# Interface mutations in an antibody Fv modelled against archaeal thioredoxin

The target is an archaeal thioredoxin, a member of a family of small proteins that carry out thiol-disulfide exchange.

Target sequence: MRGEPEKPSIWRDGEVVELNEANFDEAISKASKPVLIDFWAVWCPPCMVMSPIVEELARDYAGRAYFAKVNVDENQRLALRFRVMSIPSFLLFKDGRLIDRVVGAVGRGGLEAMLRRVL

Starting Fv: VH: QVQLQQSGAEVKKPGSSVKVSCKASGGTFSRSSISWVRQAPGQGLEWMGGIVPIFGTTNYAQKFQGRVTITADESTSTAYMELSSLRSEDTAVYYCAQIKIFGSYIEYWGKGTLVTVSS VL: SYVLTQPPSASGTPGQRVAISCSGSNSNIGSNGAHWYQQLPGAAPKLLIYSNNQRPSGVPDRFSGSNSGTSASLAISRLQSEDEADYYCAAFDHLLLVYVFGGGTKVTVL

Folding the sequences together gives this model.
Amino acid sequence: MRGEPEKPSIWRDGEVVELNEANFDEAISKASKPVLIDFWAVWCPPCMVMSPIVEELARDYAGRAYFAKVNVDENQRLALRFRVMSIPSFLLFKDGRLIDRVVGAVGRGGLEAMLRRVL
Amino acid sequence: QVQLQQSGAEVKKPGSSVKVSCKASGGTFSRSSISWVRQAPGQGLEWMGGIVPIFGTTNYAQKFQGRVTITADESTSTAYMELSSLRSEDTAVYYCAQIKIFGSYIEYWGKGTLVTVSS
Amino acid sequence: SYVLTQPPSASGTPGQRVAISCSGSNSNIGSNGAHWYQQLPGAAPKLLIYSNNQRPSGVPDRFSGSNSGTSASLAISRLQSEDEADYYCAAFDHLLLVYVFGGGTKVTVL
């Protein structure tokens, strides 16, 4: 009858979840809320400016949206798949589909404007 | 202090192809975005497409989709733009331009390559 | 036609202020900001203003940028004869995944 327990969701309210090539598709398909994903790298100074802002948003929007990050150095195939032309890039998913993106260090206000389109 | 050196002027016949090169120095080629922008005589700037060498990501303006191919050779820090099925209205100066991967604006421009298409 | 809309020309006398408008949409200027390029006669374009209002090193402070909603504006104060050039606004469009330009504005110093 059952051989394996159902895997728990990777999503944790209030936290920025790390996504990679191995877990991306399952994570997005199982997301019951909108997901904002930060495509970033350690050698990207504006990404470092935005990282704490994404962490703040994850806490403030806990229960309303999920938040994730993808390190593009470690996940170049994901960057290619989503046609990332510059970083940081912020991709918004709803119901398993990419519905919006914003590029650059747009600040908290820019990300909140993006989130308002789905909340 | 990025320097972008482009290949020399070319004269082409209708129906042929042209391949323009752009060699970058003084920066990190693989972690940049290289764009191609053209300008016909007396006309404005027209973005054709771009590549991010570290990811292999390419995007093309719809007008050029199917006729333009942009490639990069990381070992020589050189980007290439090939435009096929040339017509007289393709006579223009073709610029390569570097966008910092952490931005959405062109920071450095090549000097341009004149391509003349005449029978 | 161009995705971003600029007036085709503008003029002023030395010392005057000239402003150039640029109209876009939510998917370009509204979300990603506008950038401005100066093209002197016979030269390649050169970055003048980025991210709506940021001035690169070496650009005189008489050049300034602003934005409101889906529109941007370039202002040239204390106009000088060397400011006679073509000026282009540009933005990344995140729906089209392309960089878009306005048609350019020719500034004439009378």

The site takes in target loop residues W43, C44, V72, D73 and R83 to I87, helical residues P45, P46, Q76, A79 and L80, and the strand from D100 to V103. Binder residues are marked HC (heavy chain) or LC (light chain), and numbering is sequential along each chain. All structures and binding outcomes are computed, and none has been checked by experiment. Each mutant is built on the best design so far, called the incumbent.

## 1. HC R31P + HC G56Q

HC R31, in CDR-H1, lies against target W43, while HC G56, in CDR-H2, grazes target L80. Judged against the incumbent, the mutant's predicted hold on the target is far looser. No reliable bound arrangement emerges, so contacts cannot explain the loss. Introducing proline or removing glycine could each distort a loop.

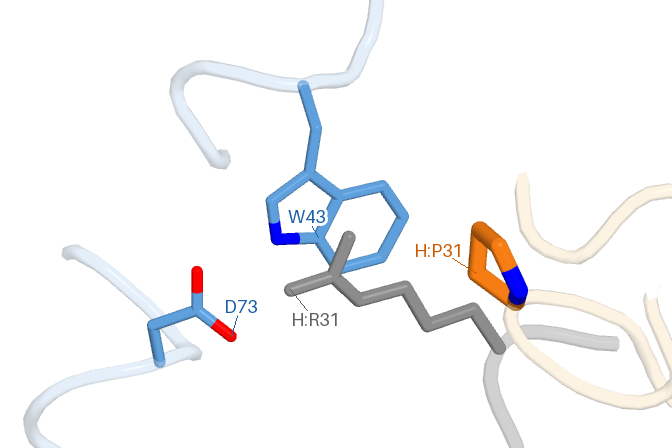
HC R31P overlaid on the earlier pose near target W43 and D73, with the old side chain gray, the new one orange and target residues blue. These views use one predicted model apiece and draw its polar contacts as dashes; the description keeps to bonds found in a majority of the models.

## 2. LC H94L

LC H94, in CDR-L3, hydrogen-bonds to target D100 and the backbone of R101, and also rests against R101. The mutation confers essentially no change in predicted binding, and the incumbent stays. Leucine contacts target R101 and V103 without those bonds, while LC F92 loses target V103 and HC T57 loses its bond to the target V84 backbone. The new nonpolar contact may roughly offset these losses.

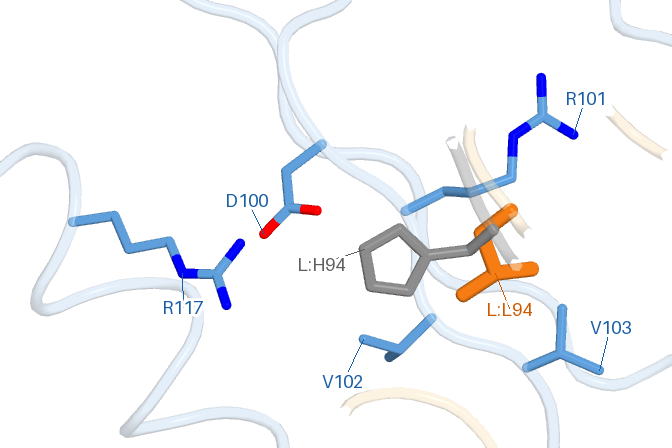
LC H94L beside the target segment D100 to V103.

## 3. HC T57Q + HC F102W

HC T57, in CDR-H2, contacts target R83 and M85 and hydrogen-bonds to the V84 backbone. HC F102, in CDR-H3, covers target W43 to P46. For this binder, the pair is predicted to hinder binding and is dropped. Tryptophan keeps the same partners. Glutamine adds target L80 but loses the V84 bond, and the HC T58 backbone no longer bonds to target R83. These polar losses may be responsible, although neither mutation is tested alone.

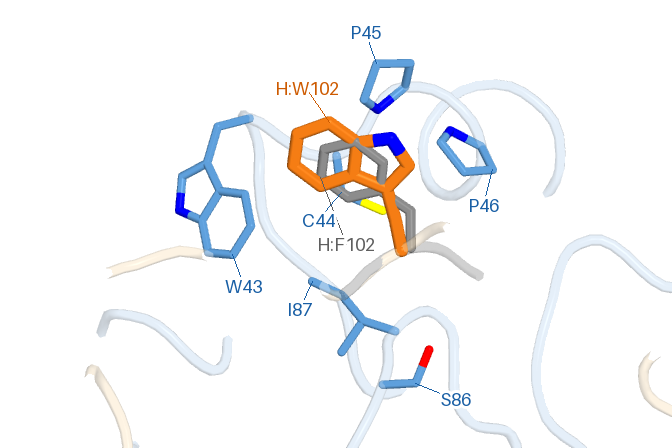
HC F102W with target W43, C44, P45 and P46.

## 4. LC N32T

LC N32, in CDR-L1, hydrogen-bonds to the backbone of target V103. The mutant's modelled hold is firmer than the incumbent's, and LC N32T is carried forward. Threonine only brushes V103, but HC I54 now meets target Q76 and LC H94 meets target V102. The original bond appears dispensable, and the smaller side chain may let the Fv settle more favorably across the site.

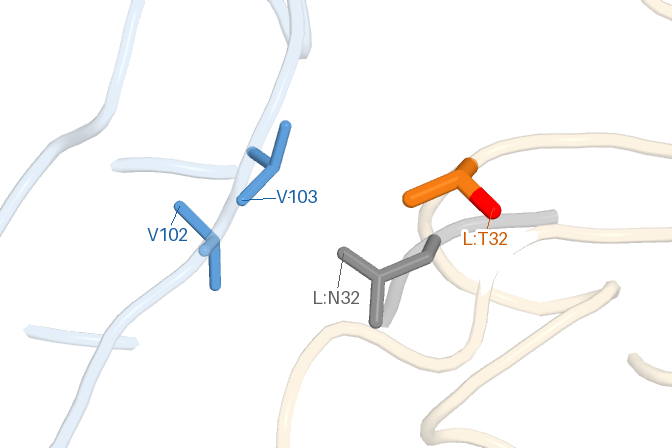
LC N32T next to target V102 and V103.

## 5. HC G50S + LC L97V

HC G50, in CDR-H2, has marginal contact with target M85, and LC L97, in CDR-L3, lies against target R83 and R101. Together the mutations confer diminished predicted binding and are not kept. Serine remains at the margin of M85, while valine only skims target R83, M85 and R101. Valine is probably too short to rest along the arginines, though serine may share the responsibility.

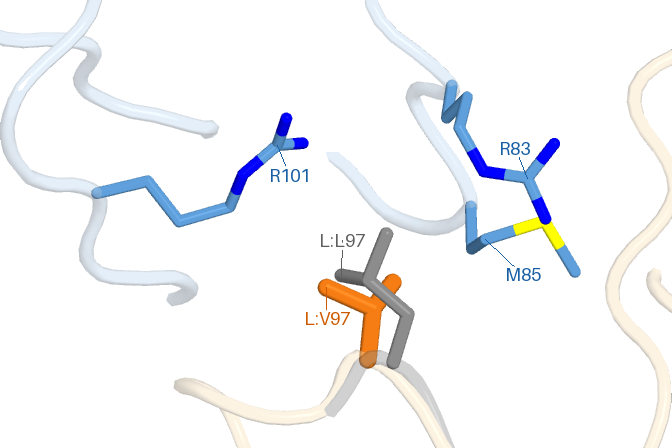
LC L97V with target R83, M85 and R101.

## 6. HC I101F

HC I101, in CDR-H3, sits against target W43, S86 and I87, and its backbone hydrogen-bonds to S86 and the I87 backbone. The mutation is predicted to hinder binding severely and is discarded. Phenylalanine retains all of this and adds target M85, while HC F55 loses target V84. The contacts hardly account for so large a drop, but the rigid ring may crowd a space suited to an aliphatic side chain.

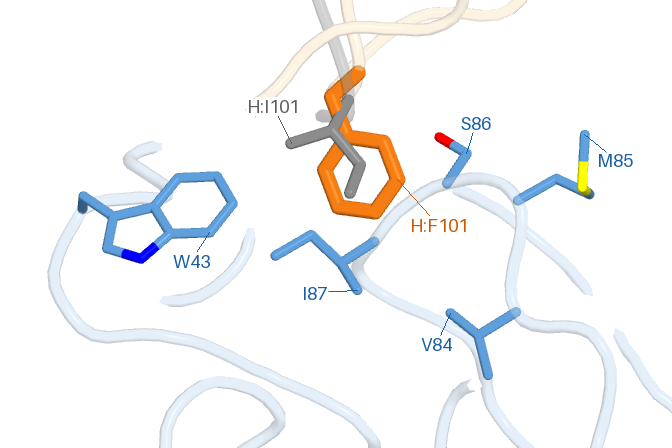
HC I101F among target W43, M85, S86 and I87.

## 7. HC R31Y + HC F55K

HC R31 contacts target W43, and HC F55, in CDR-H2, occupies a patch formed by target V72, Q76, A79 and V84. The mutant's predicted grip is much looser, so the incumbent stands. The complex cannot be modelled with confidence. Placing a charged lysine on this largely nonpolar patch is a plausible cause, but its effect cannot be separated from the tyrosine's.

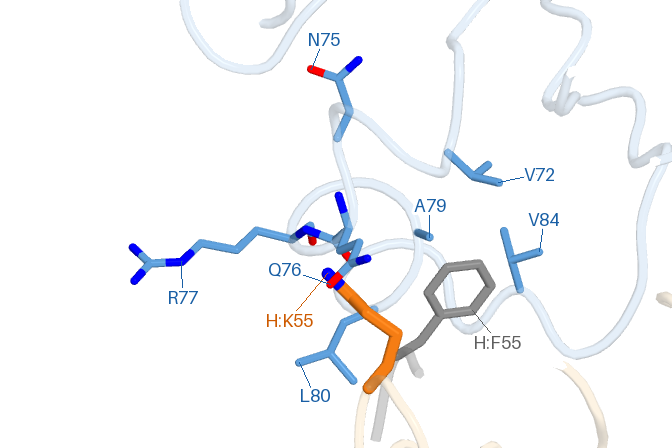
HC F55K overlaid on the earlier pose, with target V72, Q76, A79, L80 and V84.

## 8. HC F55L + HC F102M

HC F55 covers target V72, Q76, A79 and V84, while HC F102 spans target W43 to P46 and I87. The pair confers greatly diminished computed binding and is set aside. Leucine keeps only V72 and A79, and methionine only C44 and P46. HC I54 trades its packing against target Q76 for a backbone hydrogen bond, and HC T57 gains target V84. Both patches seem to prefer broad aromatic faces, although the cost of each mutation is unresolved.

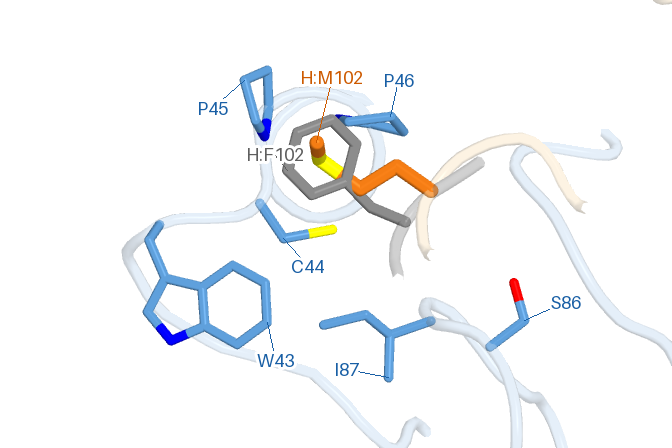
HC F102M with target W43 to P46, S86 and I87.

## 9. HC T57D + LC L95F

HC T57 rests against target R83 and M85, whereas LC L95, in CDR-L3, scarcely reaches target D100 and R101. For this binder, the combination is expected to hinder binding greatly and is not retained. Its placement on the target is uncertain, leaving no contacts to interpret. Aspartate might seem a natural partner for R83, but shielding its charge from water near M85 could be costly, as could the added light-chain bulk.

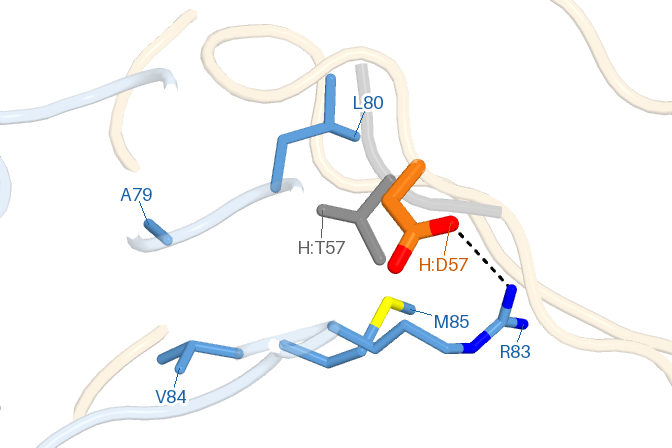
HC T57D near target R83, V84 and M85.

## 10. HC I54W

HC I54, in CDR-H2, contacts target Q76. The mutant's computed hold is far looser, and the incumbent remains. Tryptophan reaches target W43 and D73 as well as Q76, but HC F55 loses target V84 and LC H94 loses target V103. The large indole may win local contact by displacing the rest of the Fv.

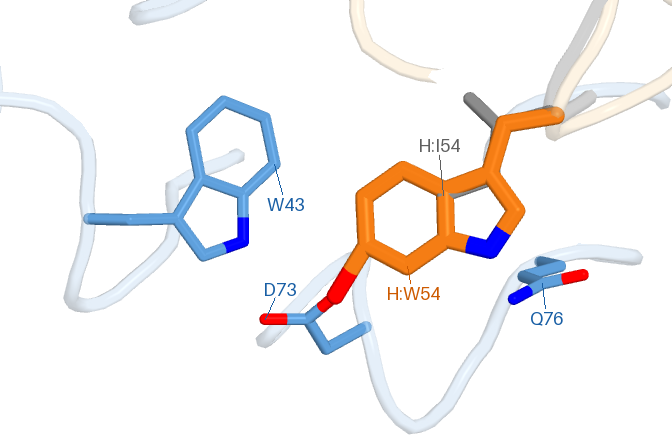
HC I54W with target W43, D73 and Q76.

## 11. HC I101Q + HC G103L

HC I101 contacts target W43, S86 and I87, with backbone bonds to the latter two. The backbone of HC G103, also in CDR-H3, bonds to S86. These mutations confer sharply diminished predicted binding and are dropped. Glutamine keeps only W43 and the S86 bond, and leucine merely grazes S86. HC F102 also loses target I87, although HC T57 gains target V84. A polar residue at HC 101 may loosen the loop from I87, but the leucine's role is not isolated.

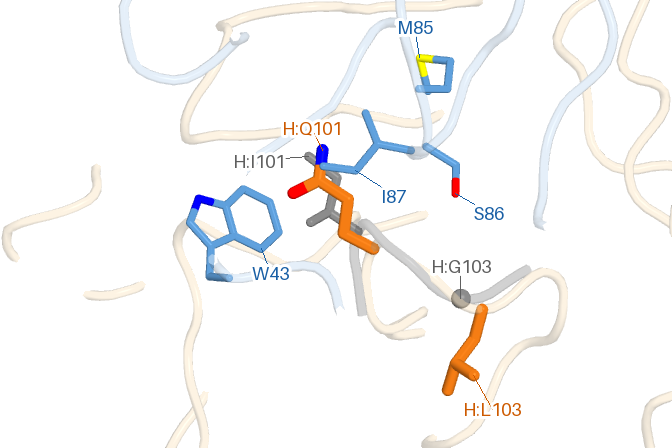
HC I101Q + HC G103L with target W43, M85, S86 and I87.

## 12. HC I54M + HC I101L

HC I54 meets target Q76, and HC I101 engages target W43, S86 and I87. The pair is predicted to help binding, and both mutations join LC N32T in the incumbent. Methionine bridges target W43 and Q76, while leucine preserves isoleucine's contacts and backbone bonds. HC F55 gains target L80, and LC L97 loses target R83. Flexible methionine may reach W43 without the disturbance seen with tryptophan, though either mutation could supply the gain.

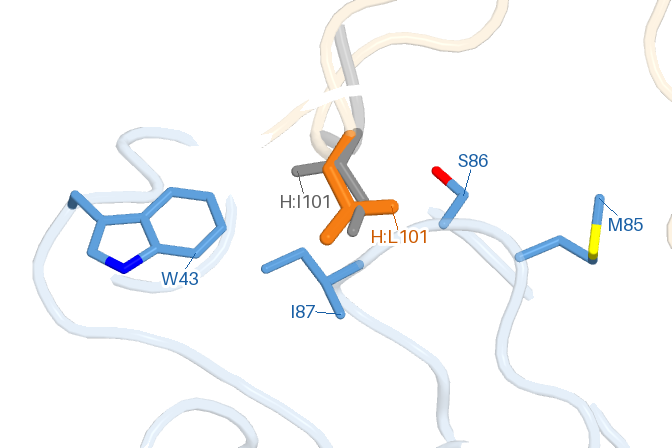
HC I101L among target W43, M85, S86 and I87.

## 13. HC F102Y + HC G103I

HC F102 lies over target W43 to P46 and I87, and the HC G103 backbone hydrogen-bonds to target S86. Judged against the incumbent, the mutant's predicted hold is firmer, and both mutations are carried forward. Tyrosine keeps the ring's partners, isoleucine makes no persistent target contact, and the HC T58 backbone gains a bond to target R83. The local contacts do not explain the improvement, which might reflect a change in loop shape from either mutation.

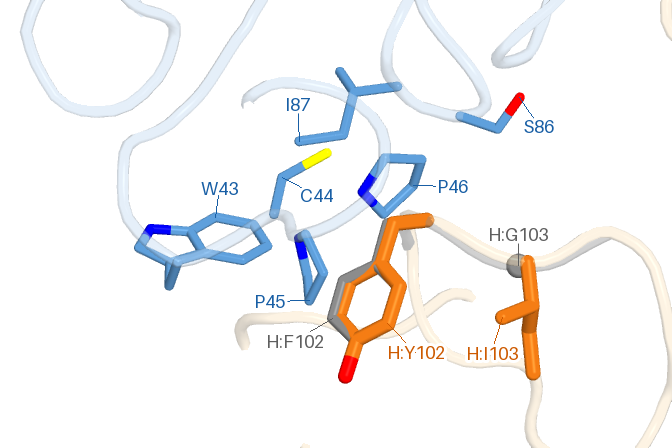
HC F102Y + HC G103I with target W43 to P46, S86 and I87.

## 14. HC L101E

HC L101 nestles against target W43, S86 and I87 and shares a main-chain hydrogen bond with I87. The mutation confers greatly diminished modelled binding, so leucine stays. Glutamate retains W43 and the bond but no longer packs against S86 or I87. HC M54 loses target W43 and HC F55 loses target L80 and V84, while LC L97 regains target R83. A carboxylate is probably poorly accommodated here, and the disruption appears to spread to CDR-H2.

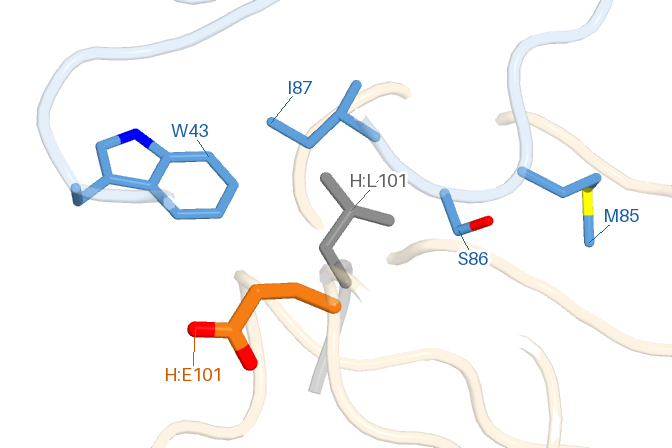
HC L101E beside target W43, M85, S86 and I87.

## 15. HC L101P + LC H94V

HC L101 contacts target W43, S86 and I87, while LC H94 bonds to the target R101 backbone and lies along V102 and V103. For this binder, the pair is predicted to hinder binding and is not kept. Proline holds only W43 and the main-chain bond to I87, and valine just brushes V103. HC F55 loses target L80, HC N59 its bond to target R83, and LC F92 its contact with target V103. Reduced packing at both mutated positions may contribute.

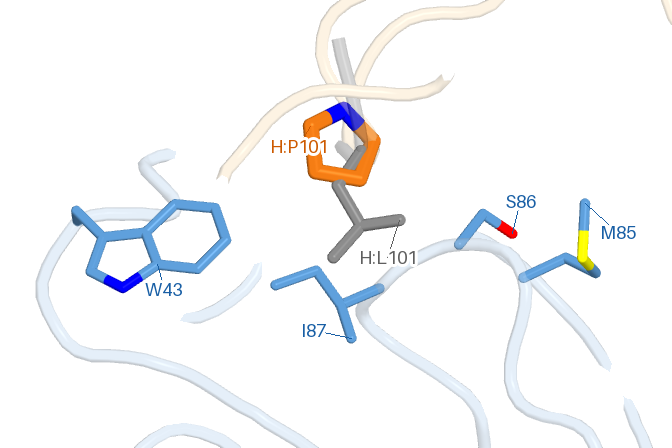
HC L101P with target W43, M85, S86 and I87.

## The final design and what the target favors

The best design is mutant 13, which carries LC N32T + HC I54M + HC I101L + HC F102Y + HC G103I. Its predicted binding is far better than that of the starting Fv, and its interface is modelled with confidence.

Final Fv: VH: QVQLQQSGAEVKKPGSSVKVSCKASGGTFSRSSISWVRQAPGQGLEWMGGIVPMFGTTNYAQKFQGRVTITADESTSTAYMELSSLRSEDTAVYYCAQIKLYISYIEYWGKGTLVTVSS VL: SYVLTQPPSASGTPGQRVAISCSGSNSNIGSTGAHWYQQLPGAAPKLLIYSNNQRPSGVPDRFSGSNSGTSASLAISRLQSEDEADYYCAAFDHLLLVYVFGGGTKVTVL

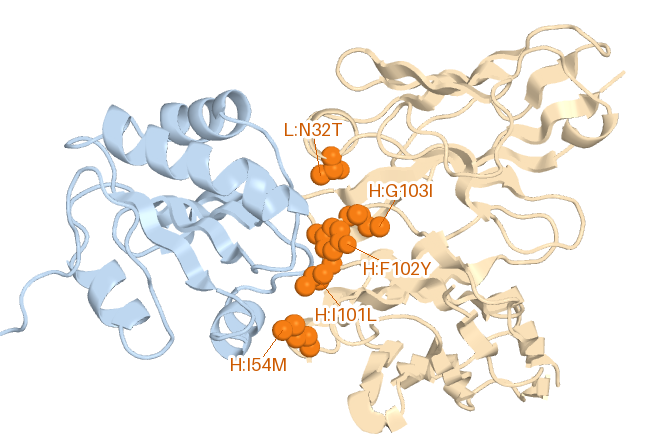
The whole final complex, with the target pale blue, the binder pale orange and side chains that differ from the start as orange spheres.

The predictions favor an interface carried mainly by CDR-H2 and CDR-H3. HC 101 suits leucine or isoleucine, set against target W43, S86 and I87 and paired through its backbone with I87. HC 102 suits tyrosine or phenylalanine over target W43 to P46. Phenylalanine at HC 55 covers target V72, Q76, A79, L80 and V84, beside a flexible methionine at HC 54.

Around this core, HC T57, T58 and N59 supply hydrogen bonds to target R83 and the V84 backbone, and HC V52 contacts target M85. LC F92, H94 and L97 line the target strand from R101 to V103. LC 94 tolerates leucine, and threonine is preferred to asparagine at LC 32.

The predictions disfavor phenylalanine or glutamate at HC 101 and tryptophan at HC 54, even though both larger rings touch more of the target. Paired mutations argue more tentatively against glutamine or proline at HC 101, removing the rings at HC 55 and HC 102, replacing HC R31 or HC T57, and shortening LC L97.